Client: My target is a LuxR-family two-component transcriptional regulator from Sphingomonadaceae: MSAAPLAFRQTPALAIVVDDHPMCRQATAMALGVAAPQLTVVEAASLAEASEHAADATLMTLDLALPDNKSVLGVPALLERFPHLRMLVISGALNPDIEQQVAATGAHGYLSKATPISVMVDAIRAVIAGEAWFSFPLADATMPADSDFARLSSLTGAQSRVLNAMESGRLNKQIAFDLGLSEITVKAHVKAILKKLAVPNRTQAILMLQRAQS

My starting design is a 93-residue minibinder: SPERAYMKSRLKFFQKTLPIIRKLLAENRKLLAKLEAEEEADAASDDESEDMKDRKAKLSIKLRFVRQFVKVYAVAAAVLESLIARYEAALAQ

Folding the sequences together gives this model.
């Protein structure tokens, strides 16, 4: 398929906020109103809905956890279809693994939903000016010690086996039976895993592993 | 013109980004090849010890991440190459 030539439009007038959580979407729309009052804000709850407006947009803020997109790969797909689009990706919490991948996709910036409104306004202004907004230089793209990959790599083999079993939905008693361990030993492994991964509970430990989508 | 200035700015951004992504892709492809060779060797082994099971579990987690990194960087590089070519062609007119 041949690449479509770039078609200039009259100055795009839209900014699109893509988030399926109404309160987060509303906060981002407010920041856009402050940072870029000349742009009309359009809200969307999915990639499909956002795509209906993207040809006329200067900027899109994109939540990664959408009904029809759970991957950073939505970014390059959108850029290929809408090459004029500036993209600012928003995730629930700052995550160095995700940030590095987002930067690699050609997005202009990355924020967490916990970002204060004033900082979000600054980021939007920078992205509109054509500048990048990342917490570390892309050229220095070594994985930090607090990345998911680094933390998961620090698990022992026994801890890795317990985490894999947790991901498959097994209860501590089932894990103990399957691995030939006492339930007390499994509980100790779970506690050590949570500490090494710096997460508060097993649900968050399982989610960390699942972000490495196989 | 303003349109050309915008296009030049976008092209510069993509041109700066692509070599970095290519380096990351090359590094992760090398790591992936190493880890997949280890996986193949482990699968061919008759060793059924707890140490081997531990080793396979650790390797499985690493492979999940490195495969995802390679997938993302490869797609991103291909898209950026396409965008650079499109912007260069548009600016040459």
């Amino acid at each position: 398929m041949s690449a479509a030539p770039l078609a200039f439009r009259q100055t795009p007038a839209l900014a699109i906020v893509v988030d399926d959580h109404p309160m987060c979407r509303q906060a981002t729309a407010m920041a856009l109103g402050v940072a870029a009052p000349q742009l009309t804000v359009v809200e969307a709850a999915s990639l499909a809905e956002a795509s209906e407006h993207a040809a006329d947009a200067t900027l899109m803020t994109l939540d990664l956890a959408l009904p029809d997109n759970k991957s950073v790969l939505g970014v390059p797909a959108l850029l290929e279809r809408f090459p004029h689009l500036r993209m600012l990706v928003i995730s629930g919490a700052l995550n160095p693994d995700i940030e590095q991948q987002v930067a690699a996709t050609g997005a202009h910036g990355y924020l967490s939903k916990a970002t204060p409104i004033s900082v979000m306004v600054d980021a939007i202004r920078a992205v509109i000016a054509g500048e990048a907004w990342f917490s570390f230089p892309l050229a220095d793209a070594t994985m930090p010690a607090d990345s998911d990959f680094a933390r998961l790599s620090s698990l022992t083999g026994a801890q890795s086996r317990v985490l894999n079993a947790m991901e498959s939905g097994r209860l501590n008693k089932q894990i103990a039976f399957d691995l030939g361990l006492s339930e007390i030993t499994v509980k100790a492994h779970v506690k050590a895993i949570l500490k090494k991964l710096a997460v508060p509970n097993r649900t968050q430990a399982i989610l960390m592993l699942q972000r490495a989508q196989s | 013109s303003p349109e050309r200035a915008y296009m030049k700015s976008r092209l510069k951004f993509f041109q700066k980004t692509l070599p970095i992504i290519r380096k990351l892709l090359a590094e992760n492809r090398k790591l992936l090849a190493k880890l997949e060779a280890e996986e193949e060797a482990d699968a061919a082994s008759d060793d059924e010890s707890e140490d081997m099971k531990d080793r396979k579990a650790k390797l499985s987690i690493k492979l999940r991440f490195v495969r995802q990194f390679v997938k993302v960087y490869a797609v991103a590089a291909a898209v950026l190459e396409s965008l650079i070519a499109r912007y260069e062609a548009a600016l040459a007119q």

Where does it sit?

Consultant: Its second helix runs from target Arg161 and Glu167, across a nonpolar patch around target Phe149, Leu152 and Leu209, to target Leu73 and Pro83. Its first helix lies by target His108 and Leu138. All structures and binding effects here are computed, not measured.

Client: Does Arg64Tyr with Leu83Phe make the binder less effective?

Consultant: Yes, far less effective, by prediction. Binder Arg64 starts with a salt bridge to target Glu167 and a hydrogen bond to the target's Leu209 backbone, while binder Leu83 rests against target Leu79 and Pro83. The candidate cannot be placed reliably, so its contacts are unknown. Losing the charge pair or crowding the leucine's site could each be responsible.

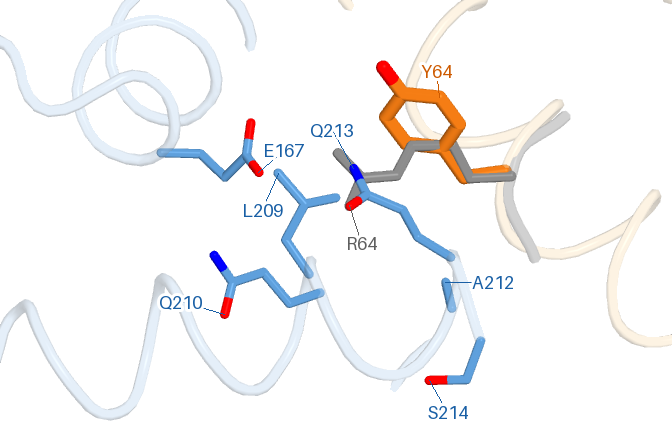
Arg64Tyr near target Glu167 and Leu209, with the old side chain gray, the new one orange and target residues blue. These views use one predicted model apiece and draw its polar contacts as dashes; the text counts only contacts that most of the models share.

Client: If we swap in Asp54Gly and Tyr87Glu, does the binder hold on any differently?

Consultant: Not really; the predicted hold is about the same. Glycine gives up the salt bridge to target Arg161, and glutamate loses the tyrosine's contacts with target Leu6 and Pro83. New contacts, including a hydrogen bond from binder Lys58 to the target's Ser153 backbone, may compensate. Neither edit is kept.

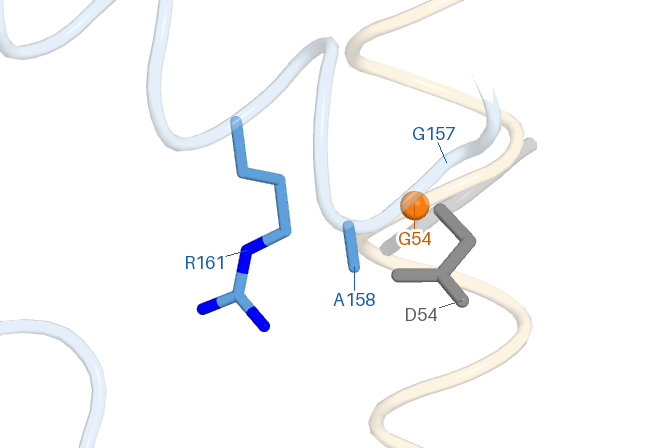
Asp54Gly beside target Gly157, Ala158 and Arg161.

Client: Is Lys71Arg a gain or a loss for binding, in your view?

Consultant: Seemingly neither; it is computed to be a wash. Both side chains are long and positive, and both lie against target Leu73, presumably through their carbon stems. The start remains the running best.

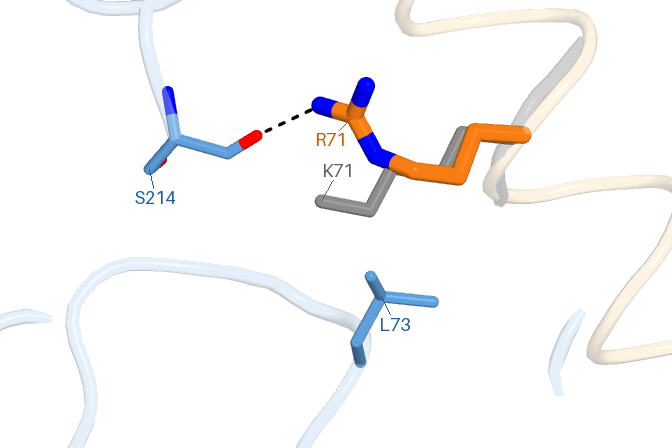
Lys71Arg with target Leu73 and Ser214.

Client: Is binding gained or reduced with Tyr87Thr?

Consultant: Neither; predicted binding is essentially unchanged. The tyrosine leans on target Leu6 and Pro83 and hydrogen-bonds to the latter's backbone, whereas the shorter threonine only grazes Leu6. Either those contacts matter little, or new ones, such as binder Lys62 against target Ser153, offset them. We stay with the start.

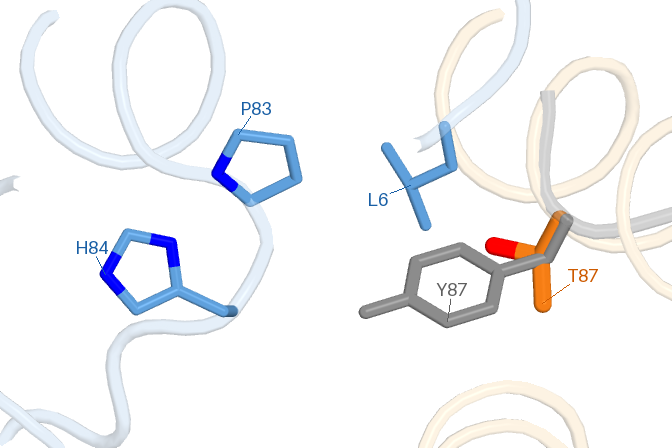
Tyr87Thr near target Leu6, Pro83 and His84.

Client: Does Ser82Arg reduce binding to the target?

Consultant: No, it increases predicted binding. The serine hardly reaches the target, just brushing its Ala3. Arginine is long enough to form a salt bridge with target Glu80, which probably explains the gain, though binder Tyr6 also picks up target Phe8. This candidate becomes the running best.

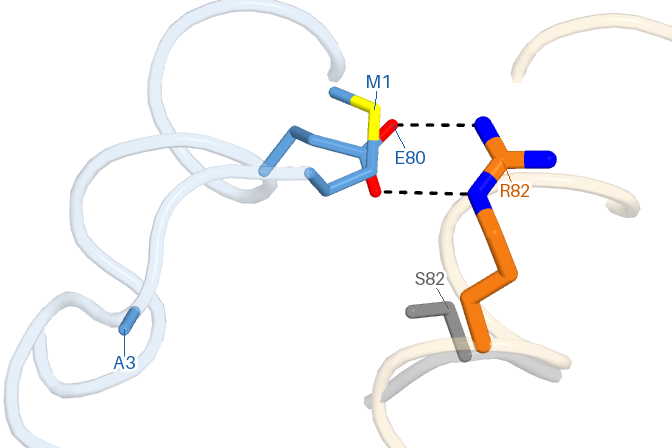
Ser82Arg with target Met1, Ala3 and Glu80.

Client: How does Phe13Arg with Gln68Phe stack up against the running best?

Consultant: Roughly level in predicted binding. Binder position 13 trades ring packing along target Gly106, Ala107 and His108 for a hydrogen bond to that histidine. Binder Phe68 keeps the glutamine's contact with target Ala212 and adds target Ser71 and Gln213. A loss and a gain may cancel, or both edits may be neutral. Neither is carried forward from this candidate.

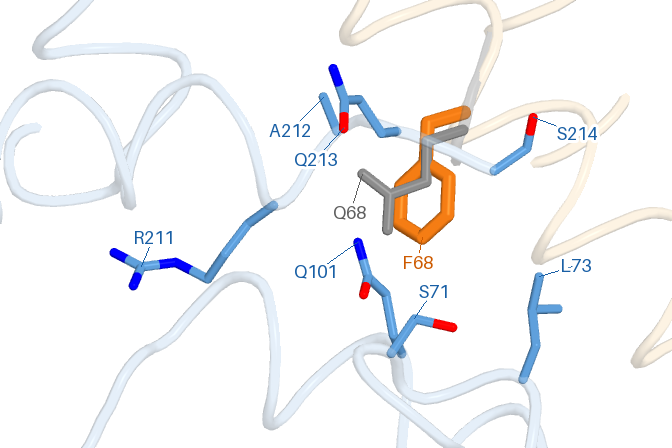
Gln68Phe among target Ser71, Ala212 and Gln213.

Client: Do Tyr6Phe and Val75Glu render the binder less effective?

Consultant: No; it is expected to bind about equally well. Without its hydroxyl, binder residue 6 loses the hydrogen bond to the target's His84 backbone and touches only that histidine. Binder Glu75 retains the valine's contact with target Leu73 but not Pro76. These losses seem tolerable, and the running best stands.

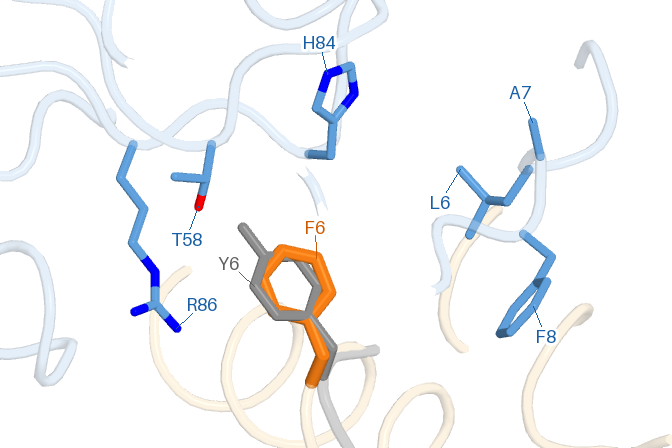
Tyr6Phe near target Phe8, His84 and Arg86.

Client: With Arg10Lys and Tyr87Glu swapped in, does the hold change?

Consultant: Yes, the binder is predicted to lose hold. Its Arg10 hydrogen-bonds to the backbone of target Pro83, His84 and Leu85; lysine, lacking arginine's broad, forked tip, keeps only the bond to Pro83. Binder Glu87 loses the tyrosine's backbone bonds too. Since Tyr87Glu is tolerated in an earlier pair, suspicion falls on the lysine, but it is not tested alone. Both edits are dropped.

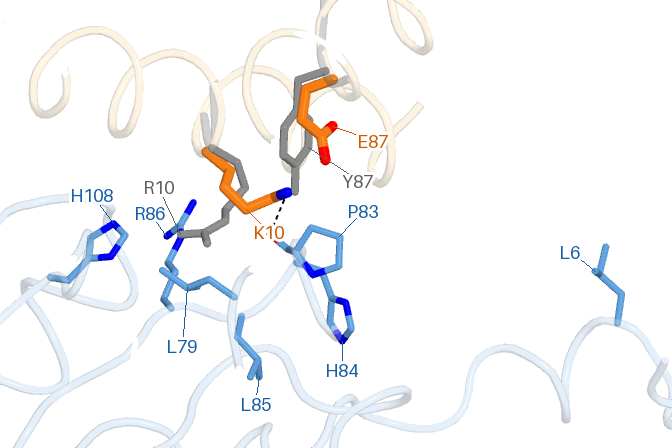
Arg10Lys and Tyr87Glu around target Leu6, Pro83, His84 and Leu85.

Client: Would you call Arg86Phe with Tyr87Val a gain or a loss?

Consultant: A large loss, on the predictions. Binder Arg86 gives up its hydrogen bond to the target's Ala4 backbone, and the replacement ring settles on target Pro83. Binder Val87 makes no lasting contact. Removing neighbouring hydrogen-bond donors together may loosen this end of the helix, so the candidate is set aside.

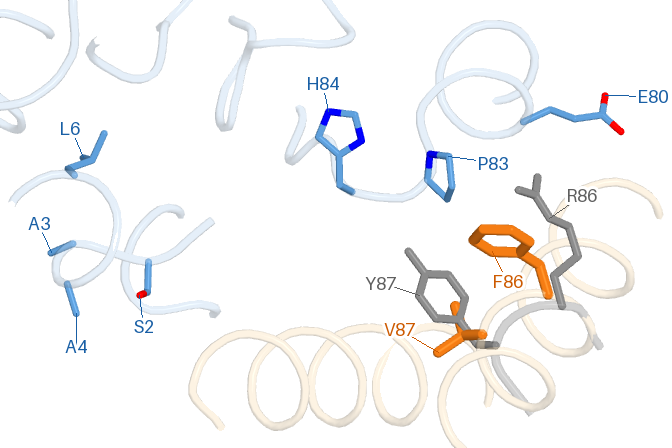
Arg86Phe and Tyr87Val near target Ala4, Leu6 and Pro83.

Client: Is binding gained or reduced with Leu24Phe and Phe65His?

Consultant: Reduced, in the model. Binder residue 24 meets target Gln100 and Ala141 either way. Binder His65 still lies against target Phe149, Leu152 and Ala212, but loses Asp148. A smaller, more polar ring plausibly suits that greasy patch less well, although the extra bulk at 24 could also cost something. Neither is kept.

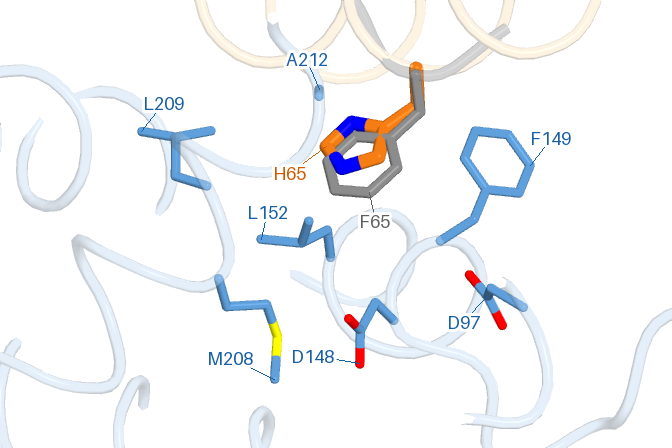
Phe65His among target Asp148, Phe149, Leu152 and Ala212.

Client: Does Asp54Lys with Arg64Tyr reduce binding?

Consultant: Yes, predicted binding falls. The binder loses its salt bridges to target Arg161 and Glu167. Its Lys54 puts a positive charge near that arginine, and its Tyr64 rests on target Gln213 without bonding to the target's Leu209 backbone. Both candidates containing Arg64Tyr fall behind, which suggests the binder's arginine matters, though neither isolates it. The running best is unchanged.

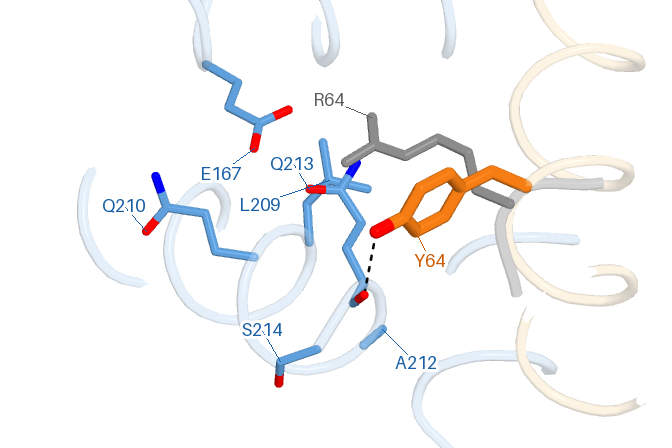
Arg64Tyr with target Glu167, Leu209 and Gln213.

Client: How does Tyr6Trp with Arg86Lys compare with the running best?

Consultant: Behind it in computed binding. Binder Trp6 still covers target Phe8, His84 and Arg86, but lacks the tyrosine's backbone hydrogen bond. Binder Lys86 keeps the positive charge yet loses the bond to target Ala4. Reach and hydrogen-bond geometry may count for more here than general resemblance. We keep neither.

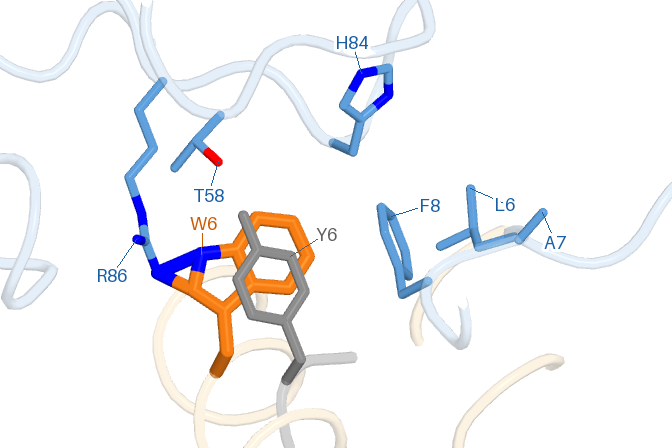
Tyr6Trp beside target Phe8, His84 and Arg86.

Client: Is the binder less effective with Tyr73Phe and Arg86Leu?

Consultant: Yes, it is predicted to be less effective. Binder Phe73 stays against target Gln101 and Ala104 but has no hydroxyl for target Gln100. Binder Leu86 exchanges the bond to target Ala4 for nonpolar contact with target Ala3, Pro5 and Pro83. Either missing hydrogen bond could explain it, and the pair is dropped.

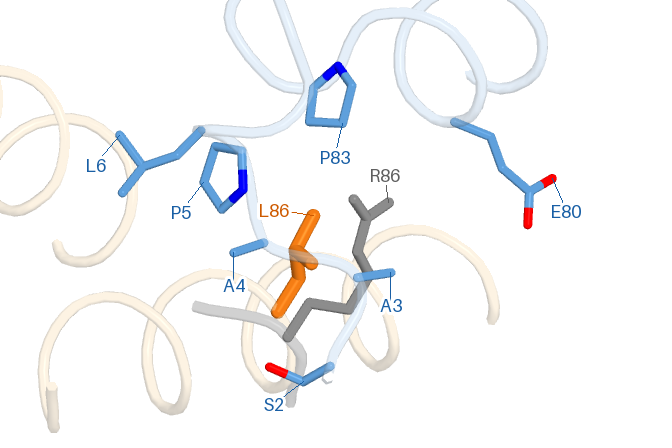
Arg86Leu near target Ala3, Ala4, Pro5 and Pro83.

Client: If we swap in Arg10Met and Leu80Ala, does it hold on differently?

Consultant: Yes, it is expected to hold on better. Binder Arg10 makes backbone hydrogen bonds but sits close to the target's positive Arg86. Neutral methionine nestles against that arginine and target His108, so relief of repulsion may outweigh the lost bonds; lysine would offer no such relief. Binder Ala80 loses the leucine's contact with target Gly106, and its share is unknown. Both edits join Ser82Arg in the running best.

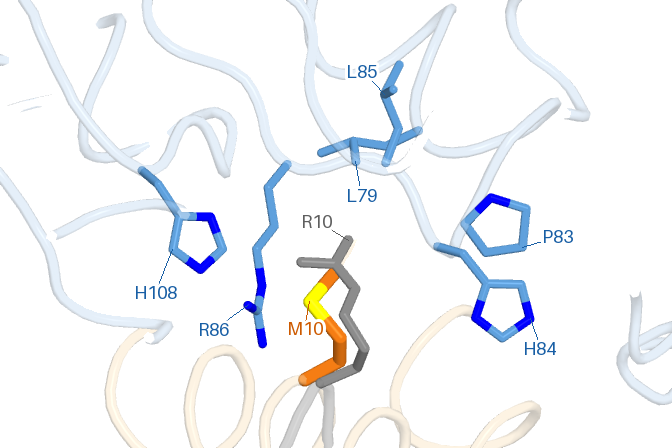
Arg10Met with target His84, Arg86 and His108.

Client: Do you see Ile21Trp with Lys71Ile as a gain or a loss?

Consultant: Seemingly a loss, as modelled. Binder Ile21 touches target Ala104, while tryptophan also reaches target Phe136, Leu138 and Ala141 and hydrogen-bonds to the target's Ala103 backbone. Binder Ile71, however, almost loses target Leu73. That may be the cost, but the contacts do not settle it. The running best stays.

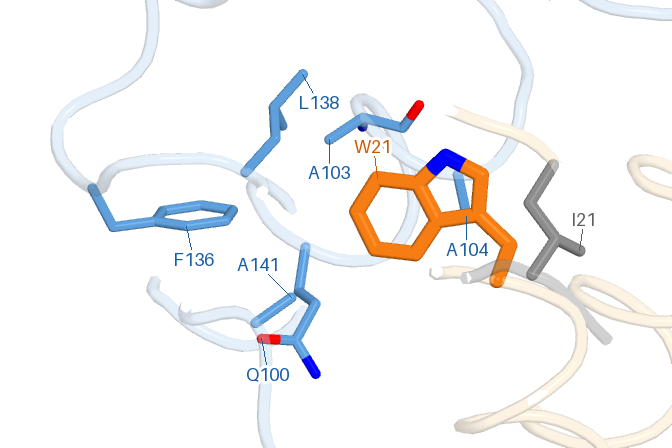
Ile21Trp among target Ala103, Ala104, Phe136 and Leu138.

Client: Is binding gained or reduced with Gln68Phe and Val72Trp?

Consultant: Gained, according to the prediction. Binder Gln68 only skims the surface, whereas phenylalanine presses against target Ser71, Leu73 and Ala212. Binder Trp72 keeps target Val72 and Gln101, leaves target Leu73, and reaches target Ala104 and Thr105. The binder also shifts, bringing its Glu3 into a salt bridge with target Arg86. The larger rings probably fill this surface better, but the credit cannot be divided. Both are carried forward.

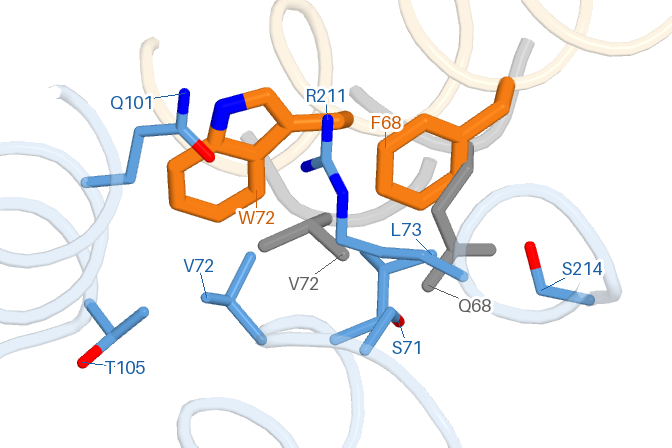
Val72Trp and Gln68Phe near target Ser71, Val72, Leu73, Gln101 and Thr105.

Client: Does Asp54Val with Lys62Ser reduce binding?

Consultant: Yes, predicted binding drops sharply. Binder Asp54 pairs with target Arg161, and binder Lys62 lies along target Phe149 and Ser153. Neither replacement keeps a stable contact, and the binder adopts a different placement. Since Asp54Gly is tolerated in an earlier pair, the salt bridge alone seems an insufficient explanation. Losing the lysine's long stem, or putting a branched valine in the helix, may contribute. Both are rejected.

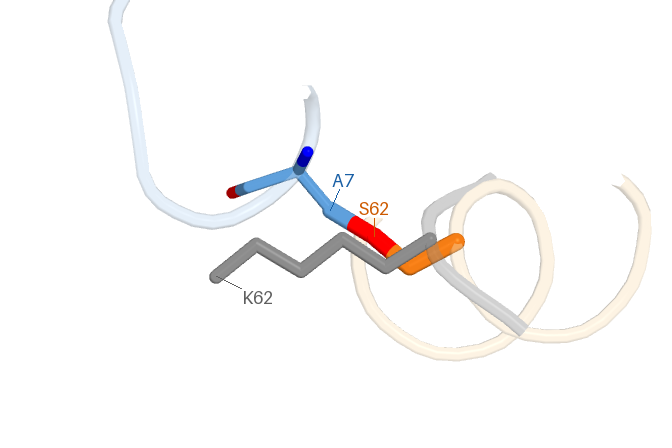
Lys62Ser near target Ala7, with the old binder laid onto the new pose.

Client: Which design is best overall?

Consultant: The one carrying Arg10Met, Gln68Phe, Val72Trp, Leu80Ala and Ser82Arg. Its predicted binding is far better than the start's, and its interface is modelled with confidence. Its sequence is: SPERAYMKSMLKFFQKTLPIIRKLLAENRKLLAKLEAEEEADAASDDESEDMKDRKAKLSIKLRFVRFFVKWYAVAAAVAERLIARYEAALAQ

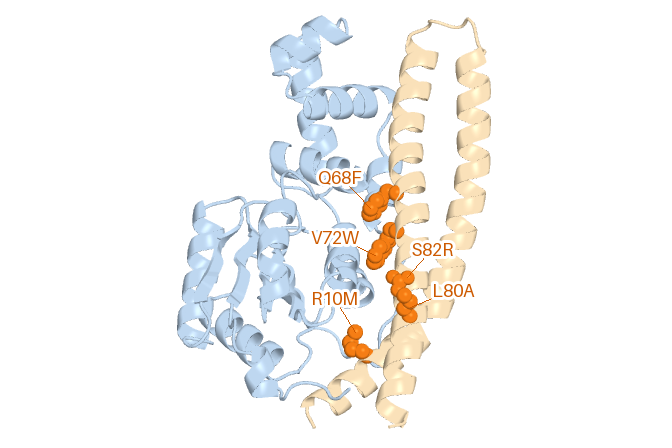
The whole final complex, with the target pale blue, the binder pale orange and side chains that differ from the start as orange spheres.

Client: What does this target want from a binder?

Consultant: The predictions favor a nonpolar, largely aromatic middle on the second helix. Binder Ile61, Phe65 and Phe69 together cover target Phe149, Leu152 and Leu209, while binder Phe68 and Trp72 occupy the surface around target Leu73 and Thr105. On the first helix, binder Phe13 ends up against target Ala104, Phe136 and Leu138. Uncharged methionine is favored at binder position 10, at least alongside alanine at 80.

Around that core, they favor complementary charges: binder Arg64 for target Glu167, binder Glu50 and Asp54 for target Arg161, and binder Glu3 for target Arg86. Arginine at binder position 82 helps when introduced, and every candidate replacing binder Arg86 falls behind, although neither residue keeps a steady contact in the final pose. Binder position 87 tolerates threonine, and 71 takes lysine or arginine.

They disfavor candidates that remove binder Arg64, make position 65 more polar, or strip the charged side chains from 54 and 62 together, though all those warnings come from paired edits. Extra contact alone is no guarantee, as the candidate with tryptophan at binder position 21 shows.